Target: Predicted ORF, numbered along the chain shown: MARYMREDLRNDLKGINEVAKERGKVTYLEAQGRNGYTGLDEYSSITNRCIRTIKCGTPKECLHAALEWAI

Starting binder, a nanobody (VHH), numbered sequentially along its chain rather than by an antibody scheme: QVQLQESGGGLVQPGGSLRLSCAASGSSISNYLMGWYRQAPGKQREQVATILSDGTAAYADSVKGRFTISRDNAKNTVYLQMNSLKPEDTAVYYCNAYPLGGPGSGGSSWGQGTQVTVSS

Predicted starting complex, target first:
Amino acid sequence: MARYMREDLRNDLKGINEVAKERGKVTYLEAQGRNGYTGLDEYSSITNRCIRTIKCGTPKECLHAALEWAI
Amino acid sequence: QVQLQESGGGLVQPGGSLRLSCAASGSSISNYLMGWYRQAPGKQREQVATILSDGTAAYADSVKGRFTISRDNAKNTVYLQMNSLKPEDTAVYYCNAYPLGGPGSGGSSWGQGTQVTVSS
């Protein structure tokens, strides 16, 4: 079985966040569990406080949103 | 550490097409976030496309519908198909590899770049 899980998303976010940091972003993304879905939240790298939710959905939908956010 | 070599750049007329290749060696690209960046003279380097090992891709708005990133894991190579080229696409194009999924070493690996010039 090759289902893309929230933990796979968390691992991929590590690299996506490092690419974003190299490009000068001062924010990062984390995946959060919700009731029956995943939330993709943006945090300030300076304060570590949540700024906003980028996407709610499946881990794969959140991955796509994360890639678009990083570009 | 992965090493990257771009090819396929050149001079093309507006409306034309080019296909860039990025050959990787030293490591499999299957565990990397692969991408294409470009830098025009006097501008900051910008990301134009990115692709994961499962084929999930994203594009900058300026190239959506015209550029397609793809990968061939058997050849350890990433491609950028560039269609409907415009003069503003003129830049040096760089391939980039960033490790994903679990414990990885440091930052990105970059190729040397390939020049794309779109001119009448």
């Amino acid at each position: 079985m090759a289902r893309y899980m929230r933990e796979d998303l968390r691992n991929d976010l590590k690299g996506i966040n490092e690419v974003a940091k190299e490009r000068g972003k001062v924010t990062y993304l984390e995946a959060q569990g919700r009731n029956g879905y995943t939330g993709l939240d943006e945090y300030s790298s300076i304060t570590n406080r949540c700024i906003r939710t980028i996407k709610c959905g499946t881990p794969k939908e959140c991955l796509h949103a994360a890639l678009e956010w990083a570009i | 550490q992965v090493q990257l070599q771009e090819s396929g750049g050149g001079l093309v007329q507006p409306g034309g097409s080019l296909r860039l290749s990025c050959a990787a060696s030293g490591s499999s690209i299957s565990n990397y976030l692969m991408g294409w960046y470009r830098q025009a003279p006097g501008k900051q380097r910008e990301q134009v496309a990115t692709i994961l090992s499962d084929g999930t891709a994203a594009y900058a708005d300026s190239v959506k519908g015209r550029f397609t990133i793809s990968r061939d894991n058997a050849k350890n190579t990433v491609y950028l198909q560039m269609n409907s080229l415009k003069p503003e696409d003129t830049a040096v194009y760089y391939c980039n590899a960033y490790p994903l999924g679990g414990p990885g070493s440091g930052g990105s690996s970059w190729g040397q770049g390939t020049q794309v010039t779109v001119s009448s």

Every structure and every outcome below was computed, with the effect of each edit inferred from how a structure prediction model scored the interface; nothing was measured.

### Trial 1: A58V

The complex between the target and the A58V variant was predicted to bind less tightly than the starting design, so A58 stayed. This residue sits in CDR2, where the small alanine side chain rested against L67 and E68 of the target. With valine there, the model no longer settled on a trustworthy placement, which leaves no new contacts to compare. Valine is only a little larger and just as greasy, so simple chemistry doesn't explain the drop.

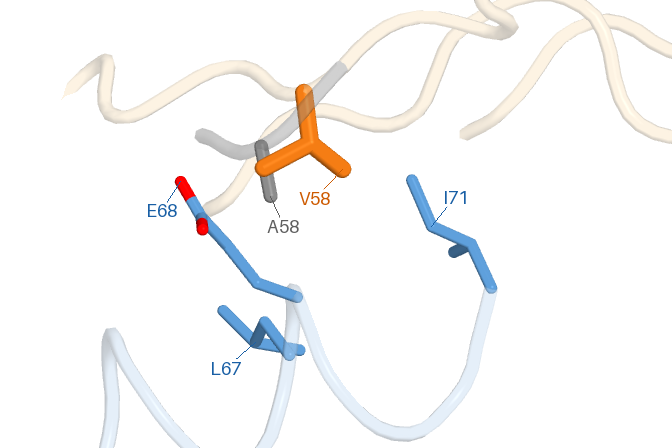
Close-up of A58V, with the old side chain in gray, the new one in orange and target residues L67, E68 and I71 in blue. In every panel, a dashed line is a polar contact in that particular model; the discussion ignores those that don't recur across predictions.

### Trial 2: Y98R/G104S

Judged against the working design, still the starting sequence, Y98R/G104S was predicted to confer no real change in binding, and it was not kept. Both residues are in CDR3. Y98 lay against G15, E18 and V19 of the target. R98 held on to G15 and V19, lost E18, and formed a salt bridge with the target's E22. Residue 104 had no steady contact before or after. A plausible reading is that the new charge pairing made up for the lost aromatic contact, though the two edits were only tried together.

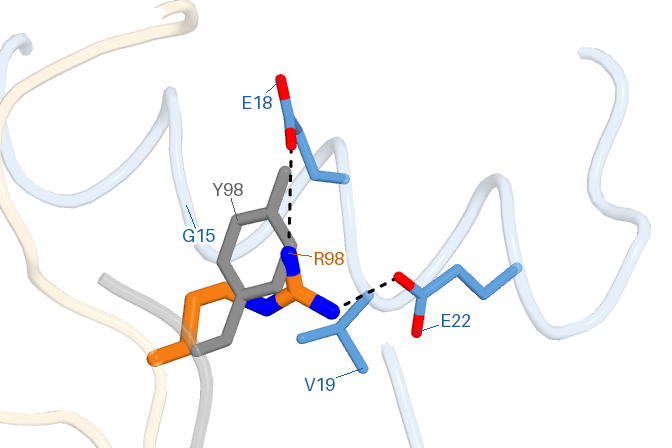
Close-up of Y98R, with target residues G15, E18, V19 and E22.

### Trial 3: L33R

L33R. Predicted outcome: a loss of affinity, so the working design kept L33. This CDR1 leucine made only light contact with V19 and L67 of the target. The arginine version gave no reliable placement, so its contacts can't be read. The likely problem is polarity: V19 and L67 are both greasy, and a long, positively charged side chain has little to gain beside them.

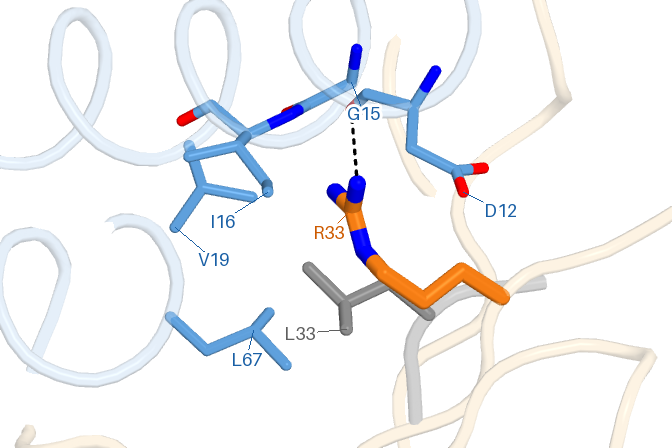
Close-up of L33R, with target residues D12, G15, I16, V19 and L67.

### Trial 4: L52F/S108N

Consider L52F/S108N, which was predicted to worsen binding and was dropped. L52, in CDR2, sat against the target's L63 and L67, while S108, in CDR3, hydrogen-bonded to its E22. Neither replacement could be placed with confidence. Phenylalanine is greasy like leucine but bulkier, so it may have fitted poorly. Still, the asparagine changed at the same time, and the loss can't be pinned on either edit.

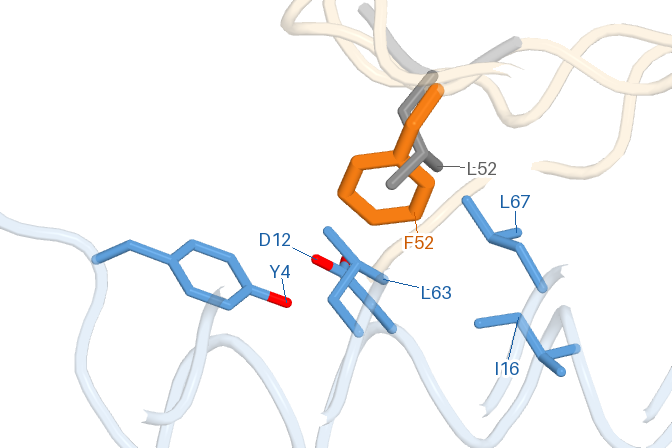
Close-up of L52F, with target residues Y4, D12, I16, L63 and L67.

### Trial 5: L52P

The outcome of L52P was a predicted loss of binding to the target, and L52 stayed in the working design. This was a single edit, so the loss belongs to position 52. The leucine had been covering L63 and L67 of the target; with proline, the model gave no dependable pose. Proline is smaller and can't reach as far, so it probably filled that greasy patch less well.

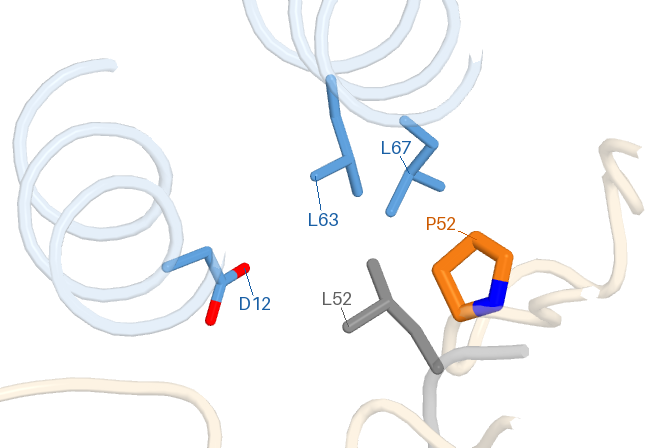
Close-up of L52P, with target residues D12, L63 and L67.

### Trial 6: G102N

The affinity of the G102N variant, set against the working design, was predicted to come out even, and the edit was not carried forward. G102 is in CDR3 and had no steady contact with the target. Asparagine, though larger and polar, found none either. An edit that neither makes nor breaks a contact would be expected to change little.

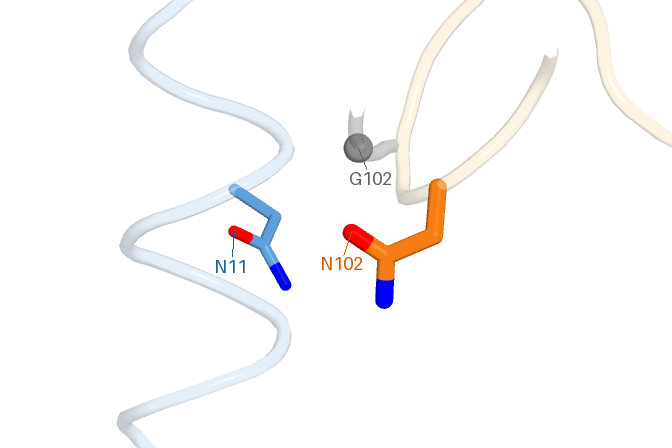
Close-up of G102N, with target residue N11.

### Trial 7: D54H

The complex between the target and the D54H variant was predicted to bind about as tightly as the working design, which kept D54. In CDR2, D54 formed a salt bridge with the target's K60. H54 gave that up and hydrogen-bonded to the target's D12 instead. Around it, the binder's T50 reached I71, T56 reached L63, and K64 paired with E68, while Y98 lost its contact with G15. The new contacts may simply have balanced the lost ones.

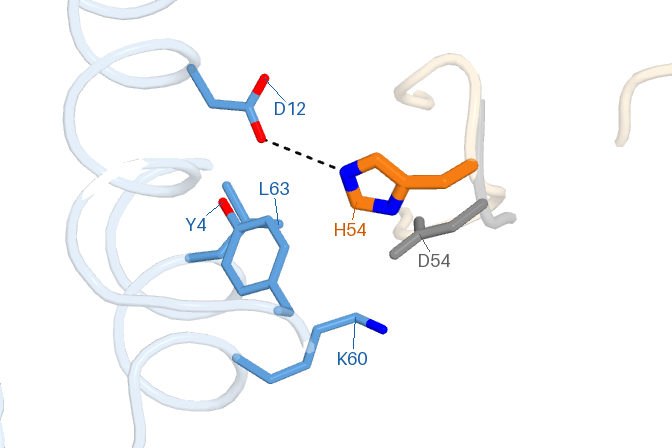
Close-up of D54H, with target residues Y4, D12, K60 and L63.

### Trial 8: T56Y

Judged against the working design, T56Y was predicted to confer much improved binding to the target, and it was carried forward. T56, in CDR2, had touched only L67. Y56 lay across H64, L67 and E68 of the target and added a hydrogen bond to E68. Nearby, the binder's L33 now made firm contact with L67, and D54 hydrogen-bonded to H64. The likely reason is size and aromaticity: the larger ring covers far more of the target than threonine can.

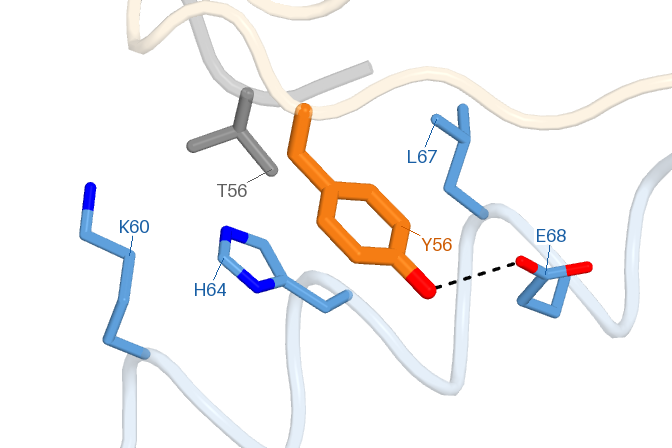
Close-up of T56Y, with target residues K60, H64, L67 and E68.

### Trial 9: L52Y/Y59W

L52Y/Y59W, made on the Y56 design. Predicted outcome: a loss of affinity, so neither edit was kept. Both positions are in CDR2. Y52 still covered the target's L63 and L67, and it gained contact with D12 plus a hydrogen bond to it. Residue 59 only grazed I71, as tyrosine or as tryptophan. The one listed loss was A58's contact with L67. On paper that looks like a fair trade, so the contacts don't explain the result, and the edits weren't separated.

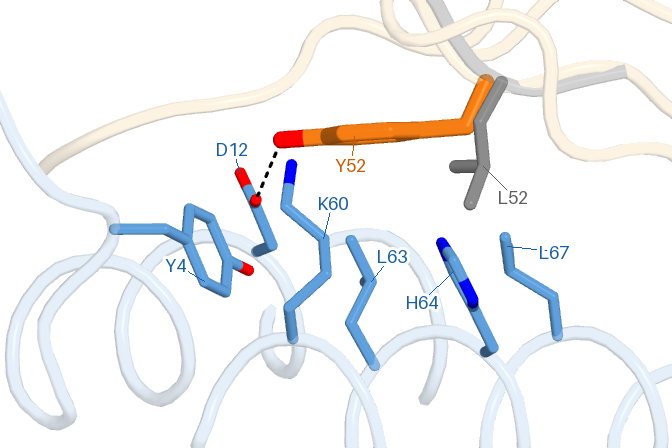
Close-up of L52Y, with target residues Y4, D12, K60, L63, H64 and L67.

### Trial 10: Y98F

Consider Y98F, which was predicted to leave binding about where it was; the working design kept Y98. The only difference between the two side chains is tyrosine's hydroxyl. F98 touched the same three target residues as before: G15, E18 and V19. That suggests the aromatic ring does the work here and the hydroxyl adds little.

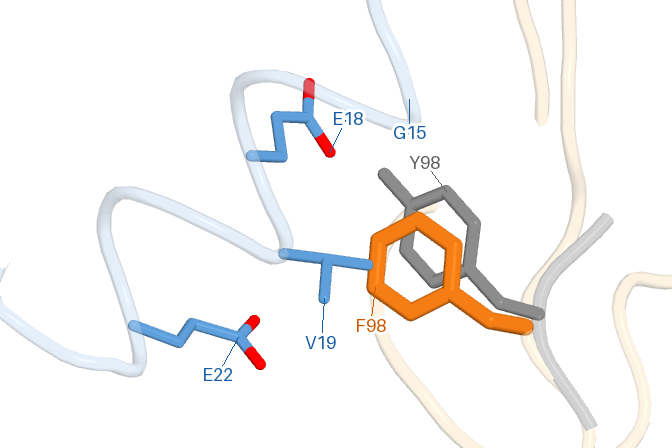
Close-up of Y98F, with target residues G15, E18, V19 and E22.

### Trial 11: Y56K/A58Y

The outcome of Y56K/A58Y was a large predicted loss of binding to the target, and both edits were rejected. In the working design, Y56 covered H64, L67 and E68 and hydrogen-bonded to E68, while A58 sat against L67, E68 and I71. With both changed, the model couldn't place the interface reliably. Lysine's positive charge might seem a good match for E68, but it has no aromatic ring. The bulky tyrosine at 58 may also have hurt, and the pair can't be untangled.

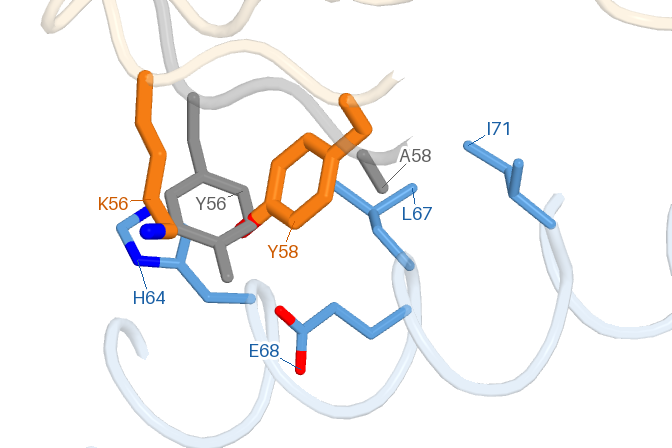
Close-up of Y56K and A58Y, with target residues H64, L67, E68 and I71.

### Trial 12: G102P

The affinity of the G102P variant, set against the working design, was predicted to come out ahead, so P102 joined Y56. This CDR3 position brushed the target's N11 both before and after. The only listed change was a loss: the framework residue Y37 no longer hydrogen-bonded to the target's R23. The contacts therefore don't account for the gain. Proline is stiffer than glycine, but whether that mattered can't be told from here.

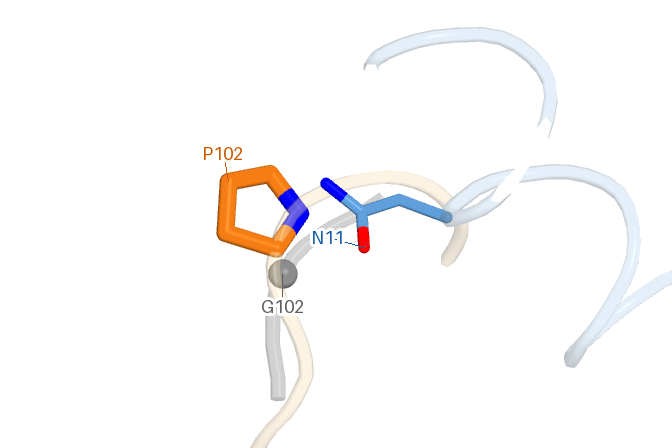
Close-up of G102P, with target residue N11.

### Trial 13: L33F

The complex between the target and the L33F variant was predicted to bind less tightly than the working design, and L33 stayed. L33 had been resting on L67. F33 turned to D12 and I16 instead, and the binder's L100, in CDR3, lost its contacts with D12 and G15. The larger ring probably crowded L100 out of its place, so the edit won contacts in one spot and gave them up in another.

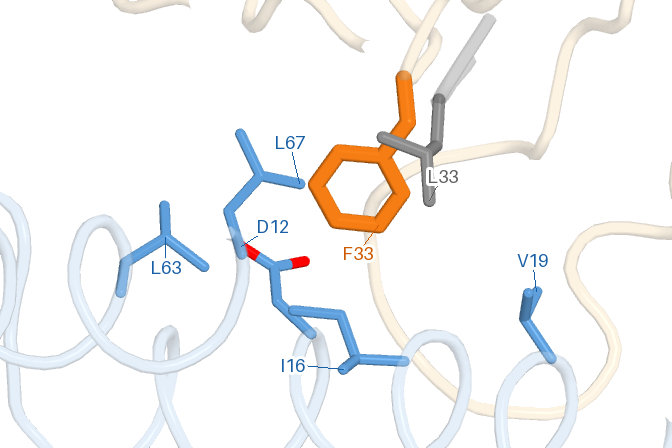
Close-up of L33F, with target residues D12, I16, V19, L63 and L67.

### Trial 14: T50R/Y56N

Judged against the working design, T50R/Y56N was predicted to confer much diminished binding to the target, and it was discarded. Both residues are in CDR2. T50 touched L67, and Y56 covered H64, L67 and E68 with a hydrogen bond to E68. Neither new side chain could be placed with confidence. Asparagine is polar but small and has no ring, which probably cost contact at 56. Arginine also put a charge near greasy L67, and the two effects weren't separated.

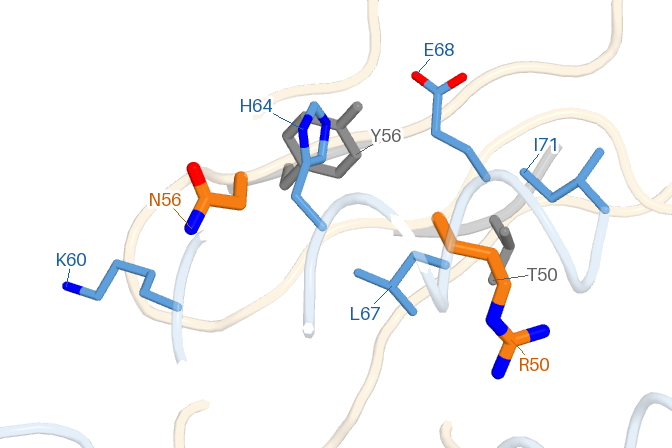
Close-up of T50R and Y56N, with target residues K60, H64, L67, E68 and I71.

### Trial 15: Y56I

Y56I. Predicted outcome: a loss of affinity, so Y56 remained. I56 leaned on K60, L63 and H64 but lost L67, E68 and the hydrogen bond to E68. There were gains: L52 touched D12, and the backbone of A57 hydrogen-bonded to H64. There were also losses: L33 left L67, D54 lost its hydrogen bond to H64, and A58 left I71. Isoleucine is greasy but smaller and not aromatic, which may be why it couldn't cover the same ground.

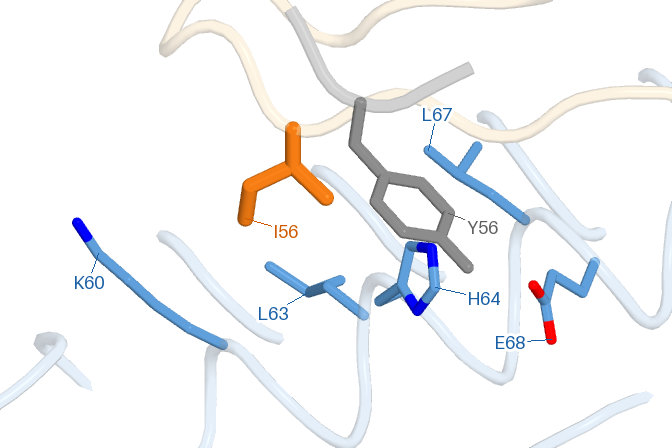
Close-up of Y56I, with target residues K60, L63, H64, L67 and E68.

### Trial 16: Y56F

Consider Y56F, which was predicted to leave binding essentially alone; the working design kept Y56. F56 touched H64, L67 and E68 just as tyrosine did, and only the hydrogen bond to E68 disappeared. As at position 98, the ring seems to matter more than the hydroxyl.

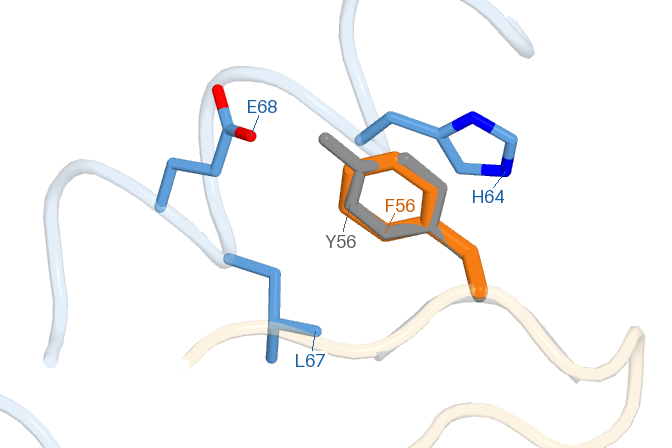
Close-up of Y56F, with target residues H64, L67 and E68.

### Trial 17: Y56T/Y98R

The outcome of Y56T/Y98R was a large predicted loss of binding to the target, and neither edit was kept. T56 touched only H64. R98 kept V19 and paired with E22, but lost G15 and E18. Elsewhere, Q47 left R23, D54 lost its hydrogen bond to H64, and A58 left I71. Small threonine can't cover what the tyrosine did, so position 56 is a likely contributor, but the pair doesn't show how much each edit cost.

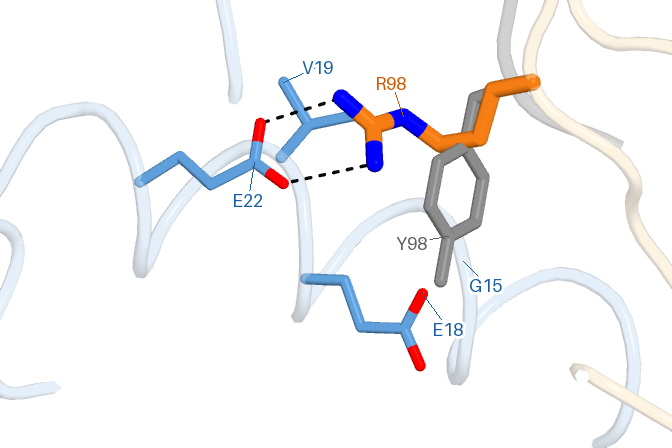
Close-up of Y98R, with target residues G15, E18, V19 and E22.

### Trial 18: A58V/P103Y

The affinity of the A58V/P103Y variant, set against the working design, was predicted to come out ahead, and both edits were carried forward. V58 touched L67, E68 and I71, exactly as A58 had. In CDR3, P103 had grazed the target's K14, while Y103 had no steady contact. D54 gained contact with K60 beyond their salt bridge, but Q47 lost R23 and Y56 lost L67. The contacts don't explain the gain. A58V alone was predicted to hurt the starting design, so the credit can't be assigned to either edit.

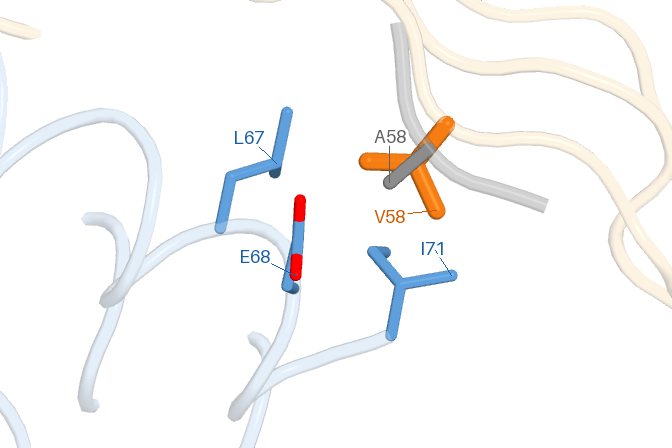
Close-up of A58V, with target residues L67, E68 and I71.

### Where it ended up

The best design overall is the one from trial 18, which carries T56Y, A58V, G102P and P103Y. It was predicted to bind far better than the start, with a confidently modelled interface.

Final design: QVQLQESGGGLVQPGGSLRLSCAASGSSISNYLMGWYRQAPGKQREQVATILSDGYAVYADSVKGRFTISRDNAKNTVYLQMNSLKPEDTAVYYCNAYPLGPYGSGGSSWGQGTQVTVSS

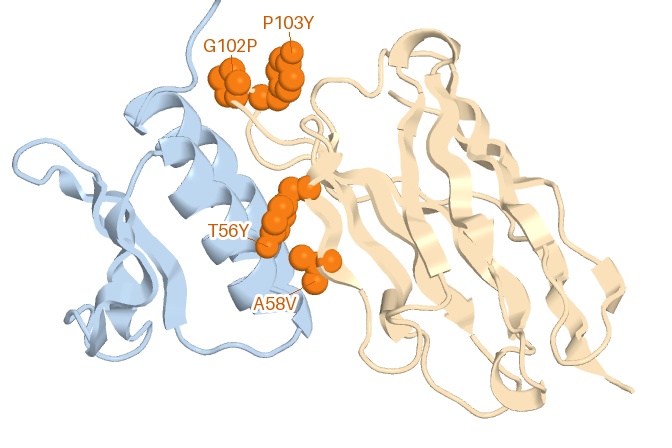
The whole final complex, with the target in pale blue, the binder in pale orange and the side chains that differ from the start as orange spheres.

### What this target wants from a binder

The predictions favor a CDR2 that covers the target's L63, L67 and I71 along with the polar H64 and E68 beside them. Position 56 matters most: give it an aromatic ring. Tyrosine and phenylalanine came out about equal, isoleucine was worse, and threonine, lysine and asparagine all appeared in variants with large predicted losses, each alongside a second edit.

Keep leucine at 52 and 33. Proline at 52 was worse, as were phenylalanine and tyrosine, though those two came with other edits. At 33, both arginine and phenylalanine lost ground. Position 58 sits against L67, E68 and I71 and holds a small greasy residue in the best design. Valine there was worse alone in the starting design and better later alongside P103Y, so its value may depend on its surroundings.

At 54, aspartate pairs with K60 and reaches H64. Histidine looked equal, but that was tested only before Y56 was in place.

In CDR3, an aromatic residue at 98 suits G15, E18 and V19, with or without the hydroxyl. Arginine there can pair with E22, but its record is mixed: even in one pair of edits, part of a large loss in another. L100 lies against D12 and G15, and the backbone of G101 hydrogen-bonds to D12; neither was edited. Proline at 102 was favored for reasons the contacts don't show.

What to avoid, on these predictions, is trading the ring at 56 for something small or non-aromatic, putting charge at 33, or swapping out the leucine at 52. It is also unwise to judge an edit by counting its new contacts, since L52Y/Y59W gained several and still came out behind.